The target was a helix-turn-helix domain protein from Haliscomenobacter.

Target sequence: MVDKNKAQDKYARAKAVLKSLNVDQYALADKLGIKQGPVSLALNGKNEKTFLRIVALLEKEYGIIPTDIFDDPQTVSQGLQEQLAEIKADLRKVLEELEALRKEVRG

Starting minibinder sequence: SRAEIERDLREIRELEFDNLVLAVEVMGGGEEAIDRIRSAPDASAAIEAAREIVLAAAGTRRQRRWARRILRLLRRQRRLRRRLRRLLQ

Computed backbone of the complex, before any changes:
């Protein structure tokens, strides 16, 4: 049985993003130049045009990656694992450089 | 998998902490600065304390260069952690 809530998960994800950014719907409406009502409708799946504007604004103003809202969590998870490996490698390299710098300063 | 991601996040946090402590030491922060980082109630507070110390440090041009590099990595990790928290809830 196809779960219809899965097709609407993007609205829940967008709300979770707004909550994590501490951005209320009135602030969002102001940035879009519209009333709060259409923002509420968009976040509840009742105004797709405004929803797309919200996602674009989240990317432009807050750096939110649209695929975090639109794409399947498993697909996004795979990309994030790659980024974790990159960050881990970079941190190890920086730590080696700091150890060398410490030796240079103290030695 | 979720378990693998959580393990990687834990390892990254440990590396971040090691980097911040060492950066503070190299920049002449002393034991009080390190105690401040270690006394933080959670990892976010520890990172914020270390960030403040690193930014306030009057260091050499070389020290300032890799301080900025560390801070970029911390911002990147914070964004990634926020994305993962939303996915794993």
């Amino acid at each position: 049985m196809v779960d219809k809530n899965k097709a609407q998960d993007k609205y829940a994800r967008a709300k979770a993003v707004l909550k994590s950014l501490n951005v209320d719907q009135y602030a969002l409406a102001d940035k879009l130049g519209i009333k709060q009502g259409p923002v509420s409708l968009a976040l509840n799946g009742k105004n797709e045009k405004t929803f797309l504007r919200i996602v674009a604004l989240l990317e432009k103003e807050y750096g939110i990656i649209p695929t975090d809202i639109f794409d399947d969590p498993q697909t996004v998870s795979q990309g994030l694992q790659e980024q974790l490996a990159e960050i881990k490698a970079d941190l190890r390299k920086v730590l080696e450089e700091l150890e060398a710098l410490r030796k240079e300063v103290r030695g | 998998s979720r378990a693998e991601i959580e393990r990687d996040l834990r390892e990254i946090r440990e590396l971040e902490f090691d980097n911040l402590v060492l950066a503070v030491e190299v920049m002449g922060g002393g034991e009080e600065a390190i105690d401040r980082i270690r006394s933080a109630p959670d990892a976010s507070a520890a990172i914020e304390a270390a960030r403040e110390i690193v930014l306030a440090a009057a260091g050499t041009r070389r020290q300032r260069r890799w301080a900025r590099r560390i801070l970029r990595l911390l911002r990147r990790q914070r964004r990634l952690r926020r994305r993962l928290r939303r996915l794993l809830q």

Every structure and every statement about binding here came from computation rather than from experimental measurement.

The first candidate carried the swap L22D, for which predicted binding to the target was lower. In the starting design, L22 on binder helix 1 lay against target L95, L98, E99 and R102. With aspartate, no reliable complex was obtained, so the new contacts could not be read. A short, negatively charged side chain was plausibly a poor fit beside exposed leucines and a glutamate. The starting design remained the parent sequence.

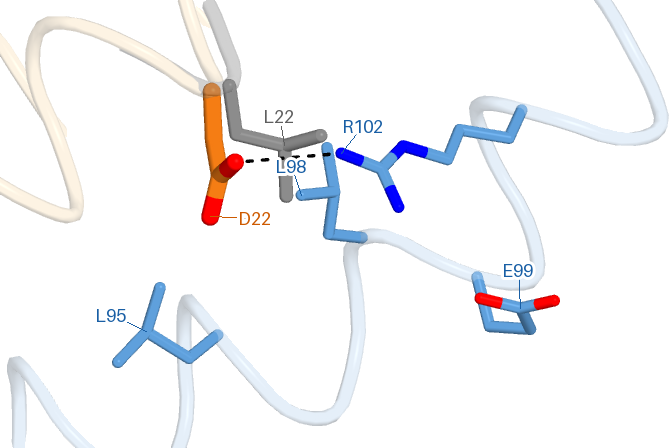
The L22D swap near target L95, L98, E99 and R102, with the old side chain in gray, the new one in orange and target residues in blue. Here and below, any dashes link polar atoms that lie close in one sampled model; only those that persist from model to model count as bonds in the text.

Predicted binding after N19A/W66R was worse than that of the parent sequence. N19, on binder helix 1, had hydrogen-bonded to the backbone of target L91 and L95, and W66, on helix 4, had rested on target L101. The candidate could not be placed on the target with confidence. Alanine cannot make those side-chain hydrogen bonds, and arginine put a charge where a ring had covered a leucine, so either swap could have been responsible. Neither was kept.

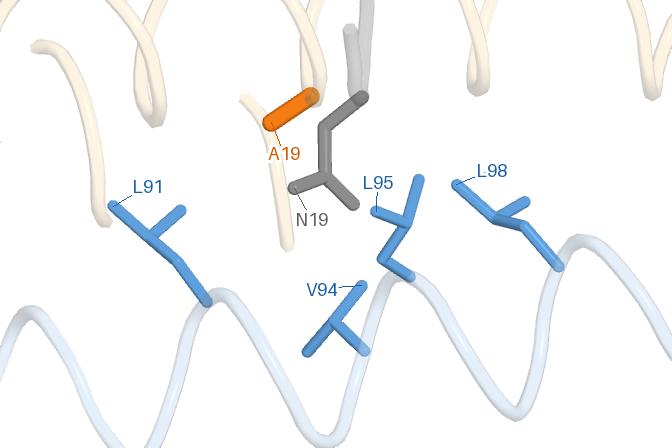
The N19A swap, laid onto the earlier design's pose, with target L91, V94, L95 and L98.

The model estimated that V26K/L80Y greatly diminished binding. Binder V26, on helix 1, had touched target L101 and R102, while binder L80, on helix 4, sat among target L80, Q83, L84 and I87. The modelled complex was again too uncertain to interpret. Lysine may have been repelled by R102, or tyrosine may have crowded a site that fitted leucine. The two effects could not be separated, and both swaps were dropped.

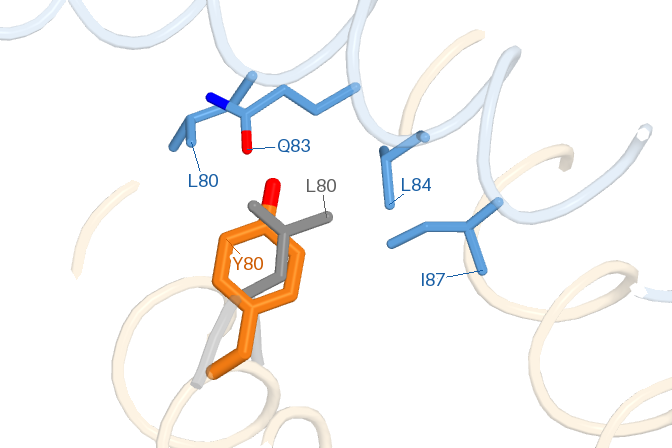
The L80Y swap, laid onto the earlier design's pose, with target L80, Q83, L84 and I87.

W66Y/R86Y was flagged in the prediction as probably tighter than the parent sequence. Both positions lay on binder helix 4. Where W66 had met only target L101, Y66 also reached E97 and L98. R86 had touched target V17 and hydrogen-bonded to S20, whereas Y86 kept V17, added I64 and D68, and hydrogen-bonded to D68 instead. Tyrosine seemed well suited to this mixed patch, offering a ring to the aliphatic residues and a hydroxyl to the carboxylate. Since the swaps came together, neither could be credited alone. This candidate became the parent sequence.

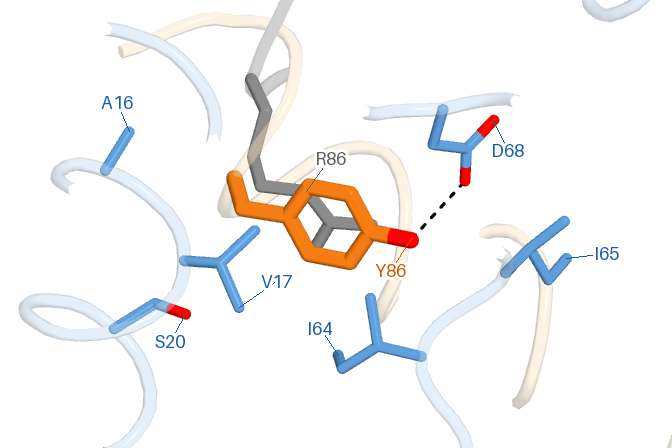
The R86Y swap with target A16, V17, S20, I64, I65 and D68.

For Y66F, predicted binding held steady. Phenylalanine lay against target E97, L98 and L101, just as tyrosine had. This suggested that the ring supplied the useful contact at binder position 66 and that the hydroxyl added little. Y66 was retained.

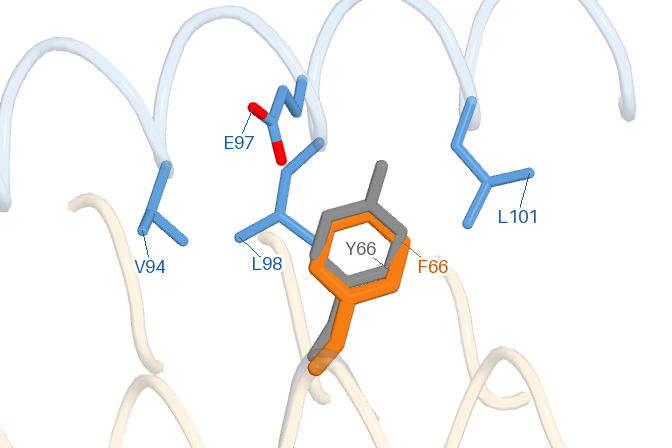
The Y66F swap with target V94, E97, L98 and L101.

After N19V, modelled binding was on par with that of the parent sequence. Valine gave up the hydrogen bonds to the backbone of target L91 and L95 but made nonpolar contact with L91, V94 and L95. The hydrogen bonds were therefore dispensable in this setting, perhaps because a compact hydrophobic side chain compensated for them. The parent sequence kept N19.

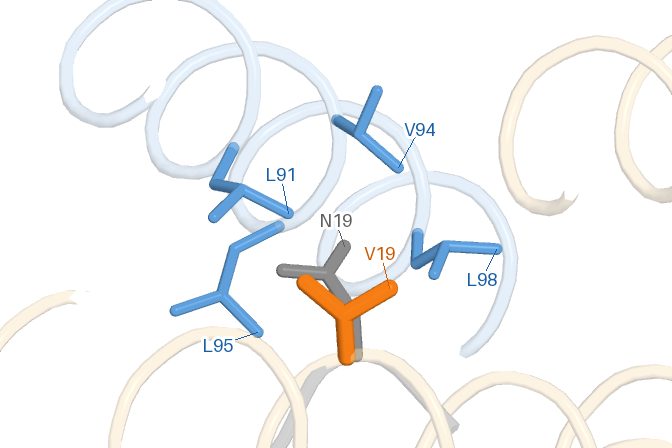
The N19V swap with target L91, V94, L95 and L98.

The model estimated that Q77E boosted binding. This residue on binder helix 4 only grazed target I87, whether as glutamine or as glutamate, and elsewhere a hydrogen bond between binder R83 and target Q83 disappeared. These contacts did not explain the gain. An added negative charge might have stabilized the arginine-rich helix, but that remained conjecture. Q77E was carried forward into the parent sequence.

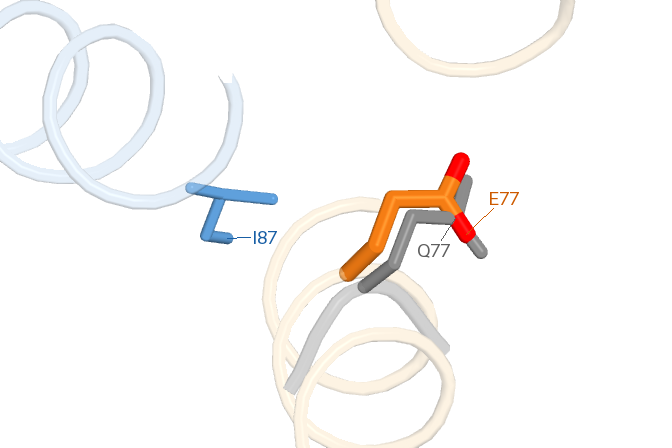
The Q77E swap with target I87.

L87F was flagged as probably looser than the parent sequence in the computed complex. L87, in the binder's C-terminal tail, had lain against target D68, V76 and L80. Phenylalanine kept V76 and L80 and added P73 and S77, but left D68. The rigid ring may have fitted this corner less well than leucine despite touching more of the target, although the contacts showed no clear cause. L87 stayed.

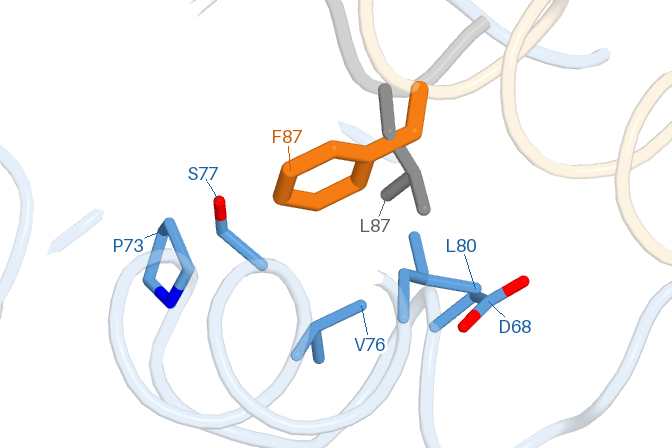
The L87F swap with target D68, P73, V76, S77 and L80.

For V26A, computed binding was essentially unchanged. Alanine still touched target L101 and R102, and nearby, binder L22 gained contact with target L95 and binder A23 with target L98. Slightly closer contact by these neighbors may have offset the smaller side chain. The swap was not adopted.

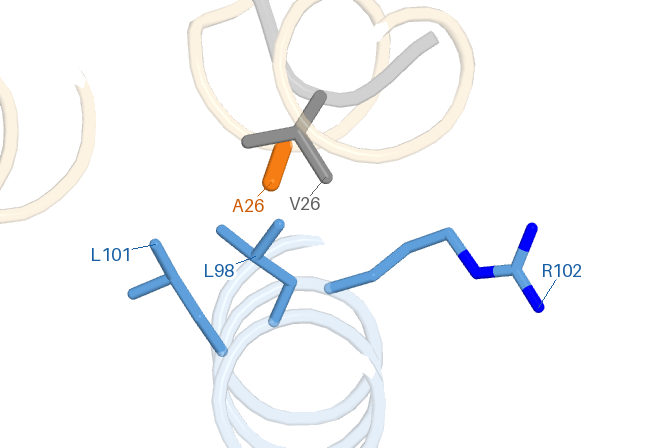
The V26A swap with target L98, L101 and R102.

Predicted binding after S1Y matched that of the parent sequence. Serine at the binder's N-terminus had only brushed target Q81, and tyrosine made similarly slight contact with S77 and Q81. A large ring at a chain end presumably stayed too exposed to contribute. S1 was kept.

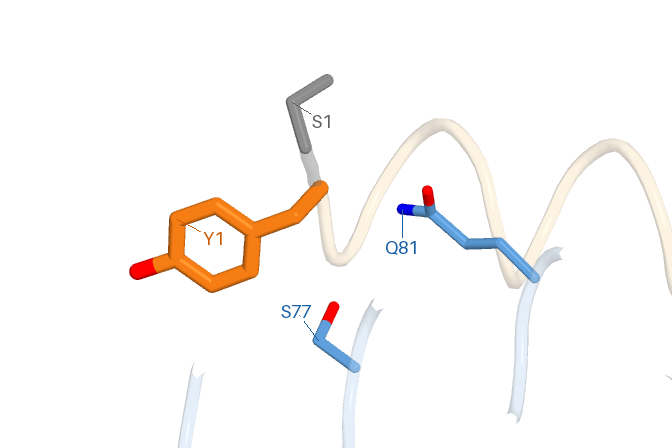
The S1Y swap with target S77 and Q81.

By the model's estimate, E16A did not appreciably change binding. E16, on binder helix 1, had leaned on target L91, which alanine scarcely reached. Elsewhere, binder R76 lost a salt bridge to target D90, and binder R7 came near the like-charged target K88. The glutamate's contact thus appeared to be a minor one, and the parent sequence was left as it was.

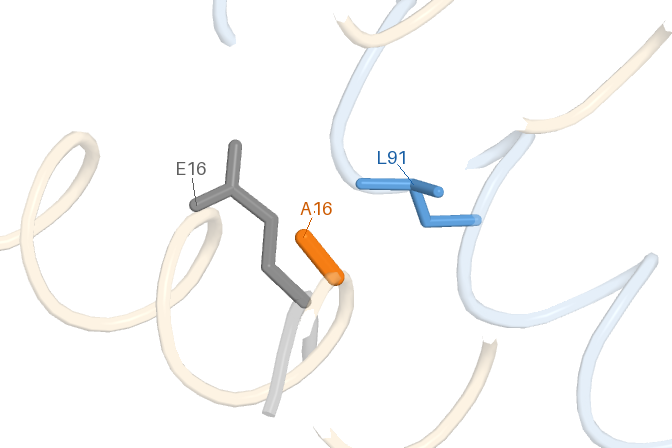
The E16A swap with target L91.

D8Y was flagged in the prediction as probably indistinguishable from the parent sequence. D8, on binder helix 1, had touched target L84 and formed a salt bridge with K88. Tyrosine lost that bridge but lay across L84, A85 and K88, while binder E11 lost its bridge to target R92. Broader surface contact seemed roughly to balance the lost charge pairing. D8 remained.

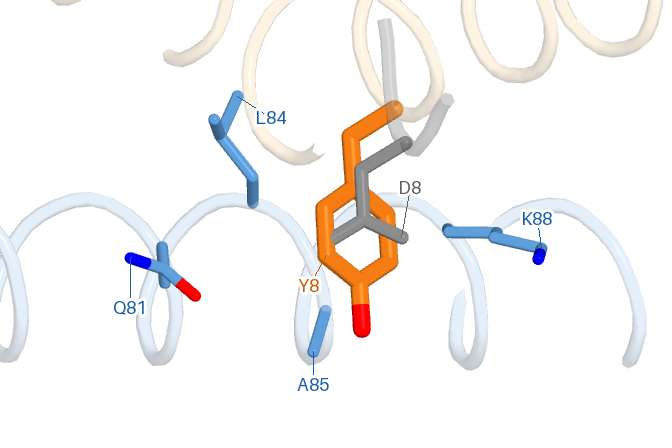
The D8Y swap with target Q81, L84, A85 and K88.

For L15Y, predicted binding stayed about level. Leucine on binder helix 1 had covered target K88, L91 and R92. Tyrosine kept these, reached L95 and hydrogen-bonded to R92, but the salt bridge from binder E11 to R92 was lost. The site had room for a ring, and one polar partner for R92 may simply have replaced another. The swap was not carried forward.

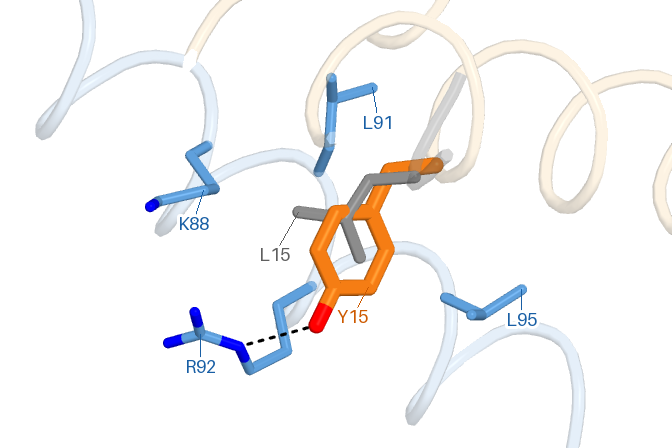
The L15Y swap with target K88, L91, R92 and L95.

Modelled binding after N19F/Y86L was far worse than that of the parent sequence. F19 lost the asparagine's backbone hydrogen bonds and lay against target L91, V94, L95 and L98. Leucine at binder position 86 only skimmed target S20 and I64, giving up the tyrosine's hold on V17, I64 and D68. Binder I5 and D8 also lost contact with target L84. The bulky ring at 19 may have disturbed the seating of helix 1, and the vacated patch at 86 may have been costly, but their shares were unknown. Both swaps were discarded.

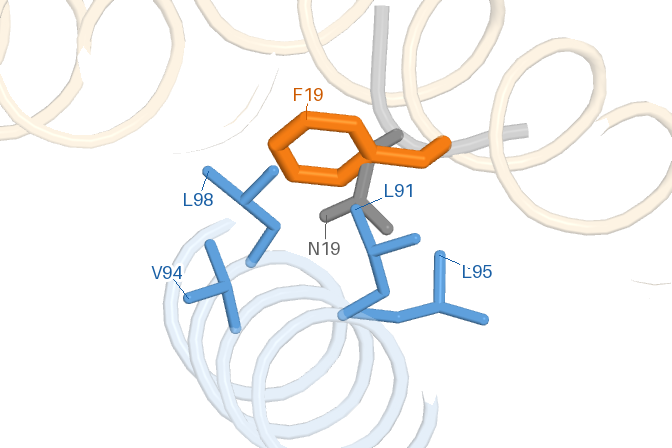
The N19F swap with target L91, V94, L95 and L98.

The model estimated that L15F/L22Y diminished binding. F15 met target K88, L91 and R92, as leucine had. Y22 kept target L98, E99 and R102, added L95 and hydrogen-bonded to R102. On helix 4, however, binder R62 lost contact with target L101 and binder L73 with target I87, and on helix 1 the bridge from E11 to target R92 broke. Because tyrosine had been tolerated at 15, suspicion fell more on the ring at 22, though neither swap was tested alone. The parent sequence was unchanged.

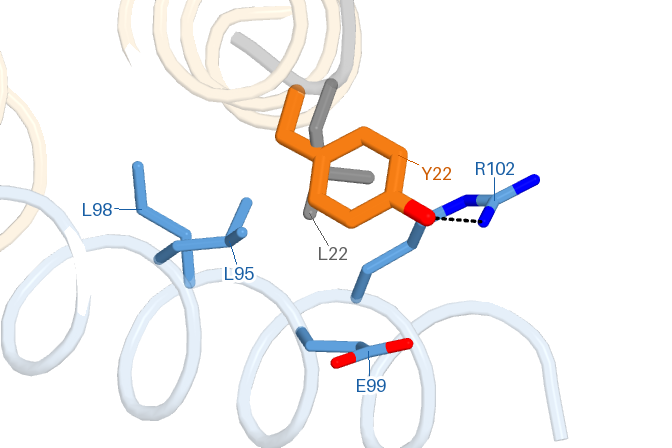
The L22Y swap with target L95, L98, E99 and R102.

Q89I was flagged as probably tighter than the parent sequence in the modelled complex. Glutamine at the binder's C-terminus had touched target A16, whereas isoleucine settled against P73 and S77. On helix 1, binder I5 gained target L80 and binder L9 gained target L84. Binder R69 replaced R76 as the salt-bridge partner of target D90, and the bridge from binder E11 to target R92 was lost. A branched hydrophobic side chain suited the proline ring and may have anchored the tail. This candidate became the parent sequence.

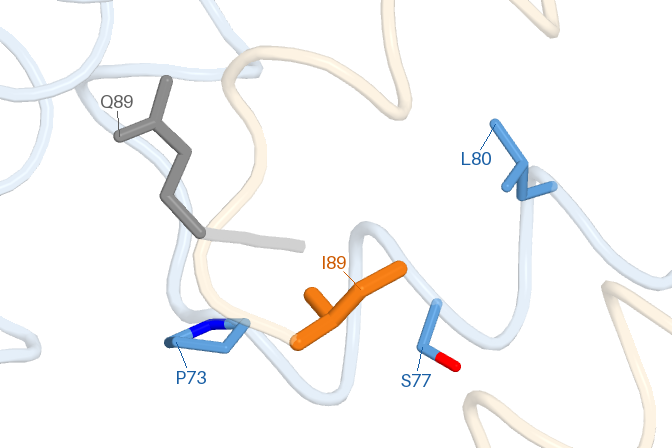
The Q89I swap, with the old binder laid onto the new pose, beside target P73, S77 and L80.

For N19R/R62Q, predicted binding was far lower. R19 touched target L91, V94 and L95 without the asparagine's backbone hydrogen bonds. R62, on binder helix 4, had rested on target L101 and formed a salt bridge with E104, but glutamine made no lasting contact. The binder shifted, with its I12 leaving target I87 and its L15 leaving target K88 and L91. A long, charged side chain among hydrophobic residues, the lost bridge, or both could have unseated it. Neither swap was kept.

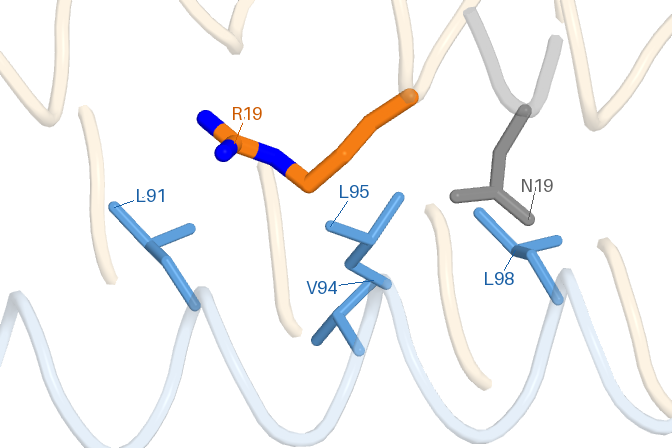
The N19R swap, with the old binder laid onto the new pose, beside target L91, V94, L95 and L98.

The best design overall therefore carried W66Y/Q77E/R86Y/Q89I. It was predicted to bind far better than the starting design, with a confidently modelled interface.

Final sequence: SRAEIERDLREIRELEFDNLVLAVEVMGGGEEAIDRIRSAPDASAAIEAAREIVLAAAGTRRQRRYARRILRLLRRERRLRRRLRYLLI

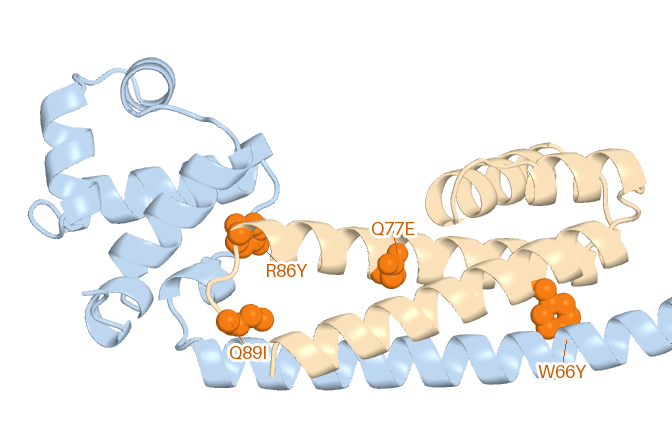
The whole final complex, with the target in pale blue, the binder in pale orange and the side chains that differ from the start as orange spheres.

Taken together, the predictions favored a binder that covered the hydrophobic stripe of the target's long C-terminal helix, formed by L80, L84, I87, L91, V94, L95, L98 and L101. Aliphatic side chains at binder positions 5, 9, 12, 15, 22 and 26 on helix 1, and 70, 73, 80 and 84 on helix 4, supplied much of that cover, although several were never varied. Position 19 accepted compact asparagine or valine, position 26 valine or alanine, and position 66 tyrosine or phenylalanine. Salt bridges lined the stripe, joining binder D8 and E11 to target K88, E25 to target R102 and R106, and R62, R69, R76 and R83 to target E104, D90, E86 and D68, respectively.

At the binder's C-terminal end, the predictions favored tyrosine at 86 against target V17, I64 and D68, leucine at 87, and isoleucine at 89 against target P73 and S77. They also favored glutamate at 77, for reasons the contacts left open. The clearest swaps to avoid were aspartate at 22 and phenylalanine at 87. On the weaker evidence of paired swaps, the predictions also disfavored large side chains at 19, tyrosine at 22 or 80, positive charge at 26 or 66, and the loss of R62 or Y86. Tyrosine at 1, 8 or 15 brought no predicted gain, so touching more of the target was not enough in itself.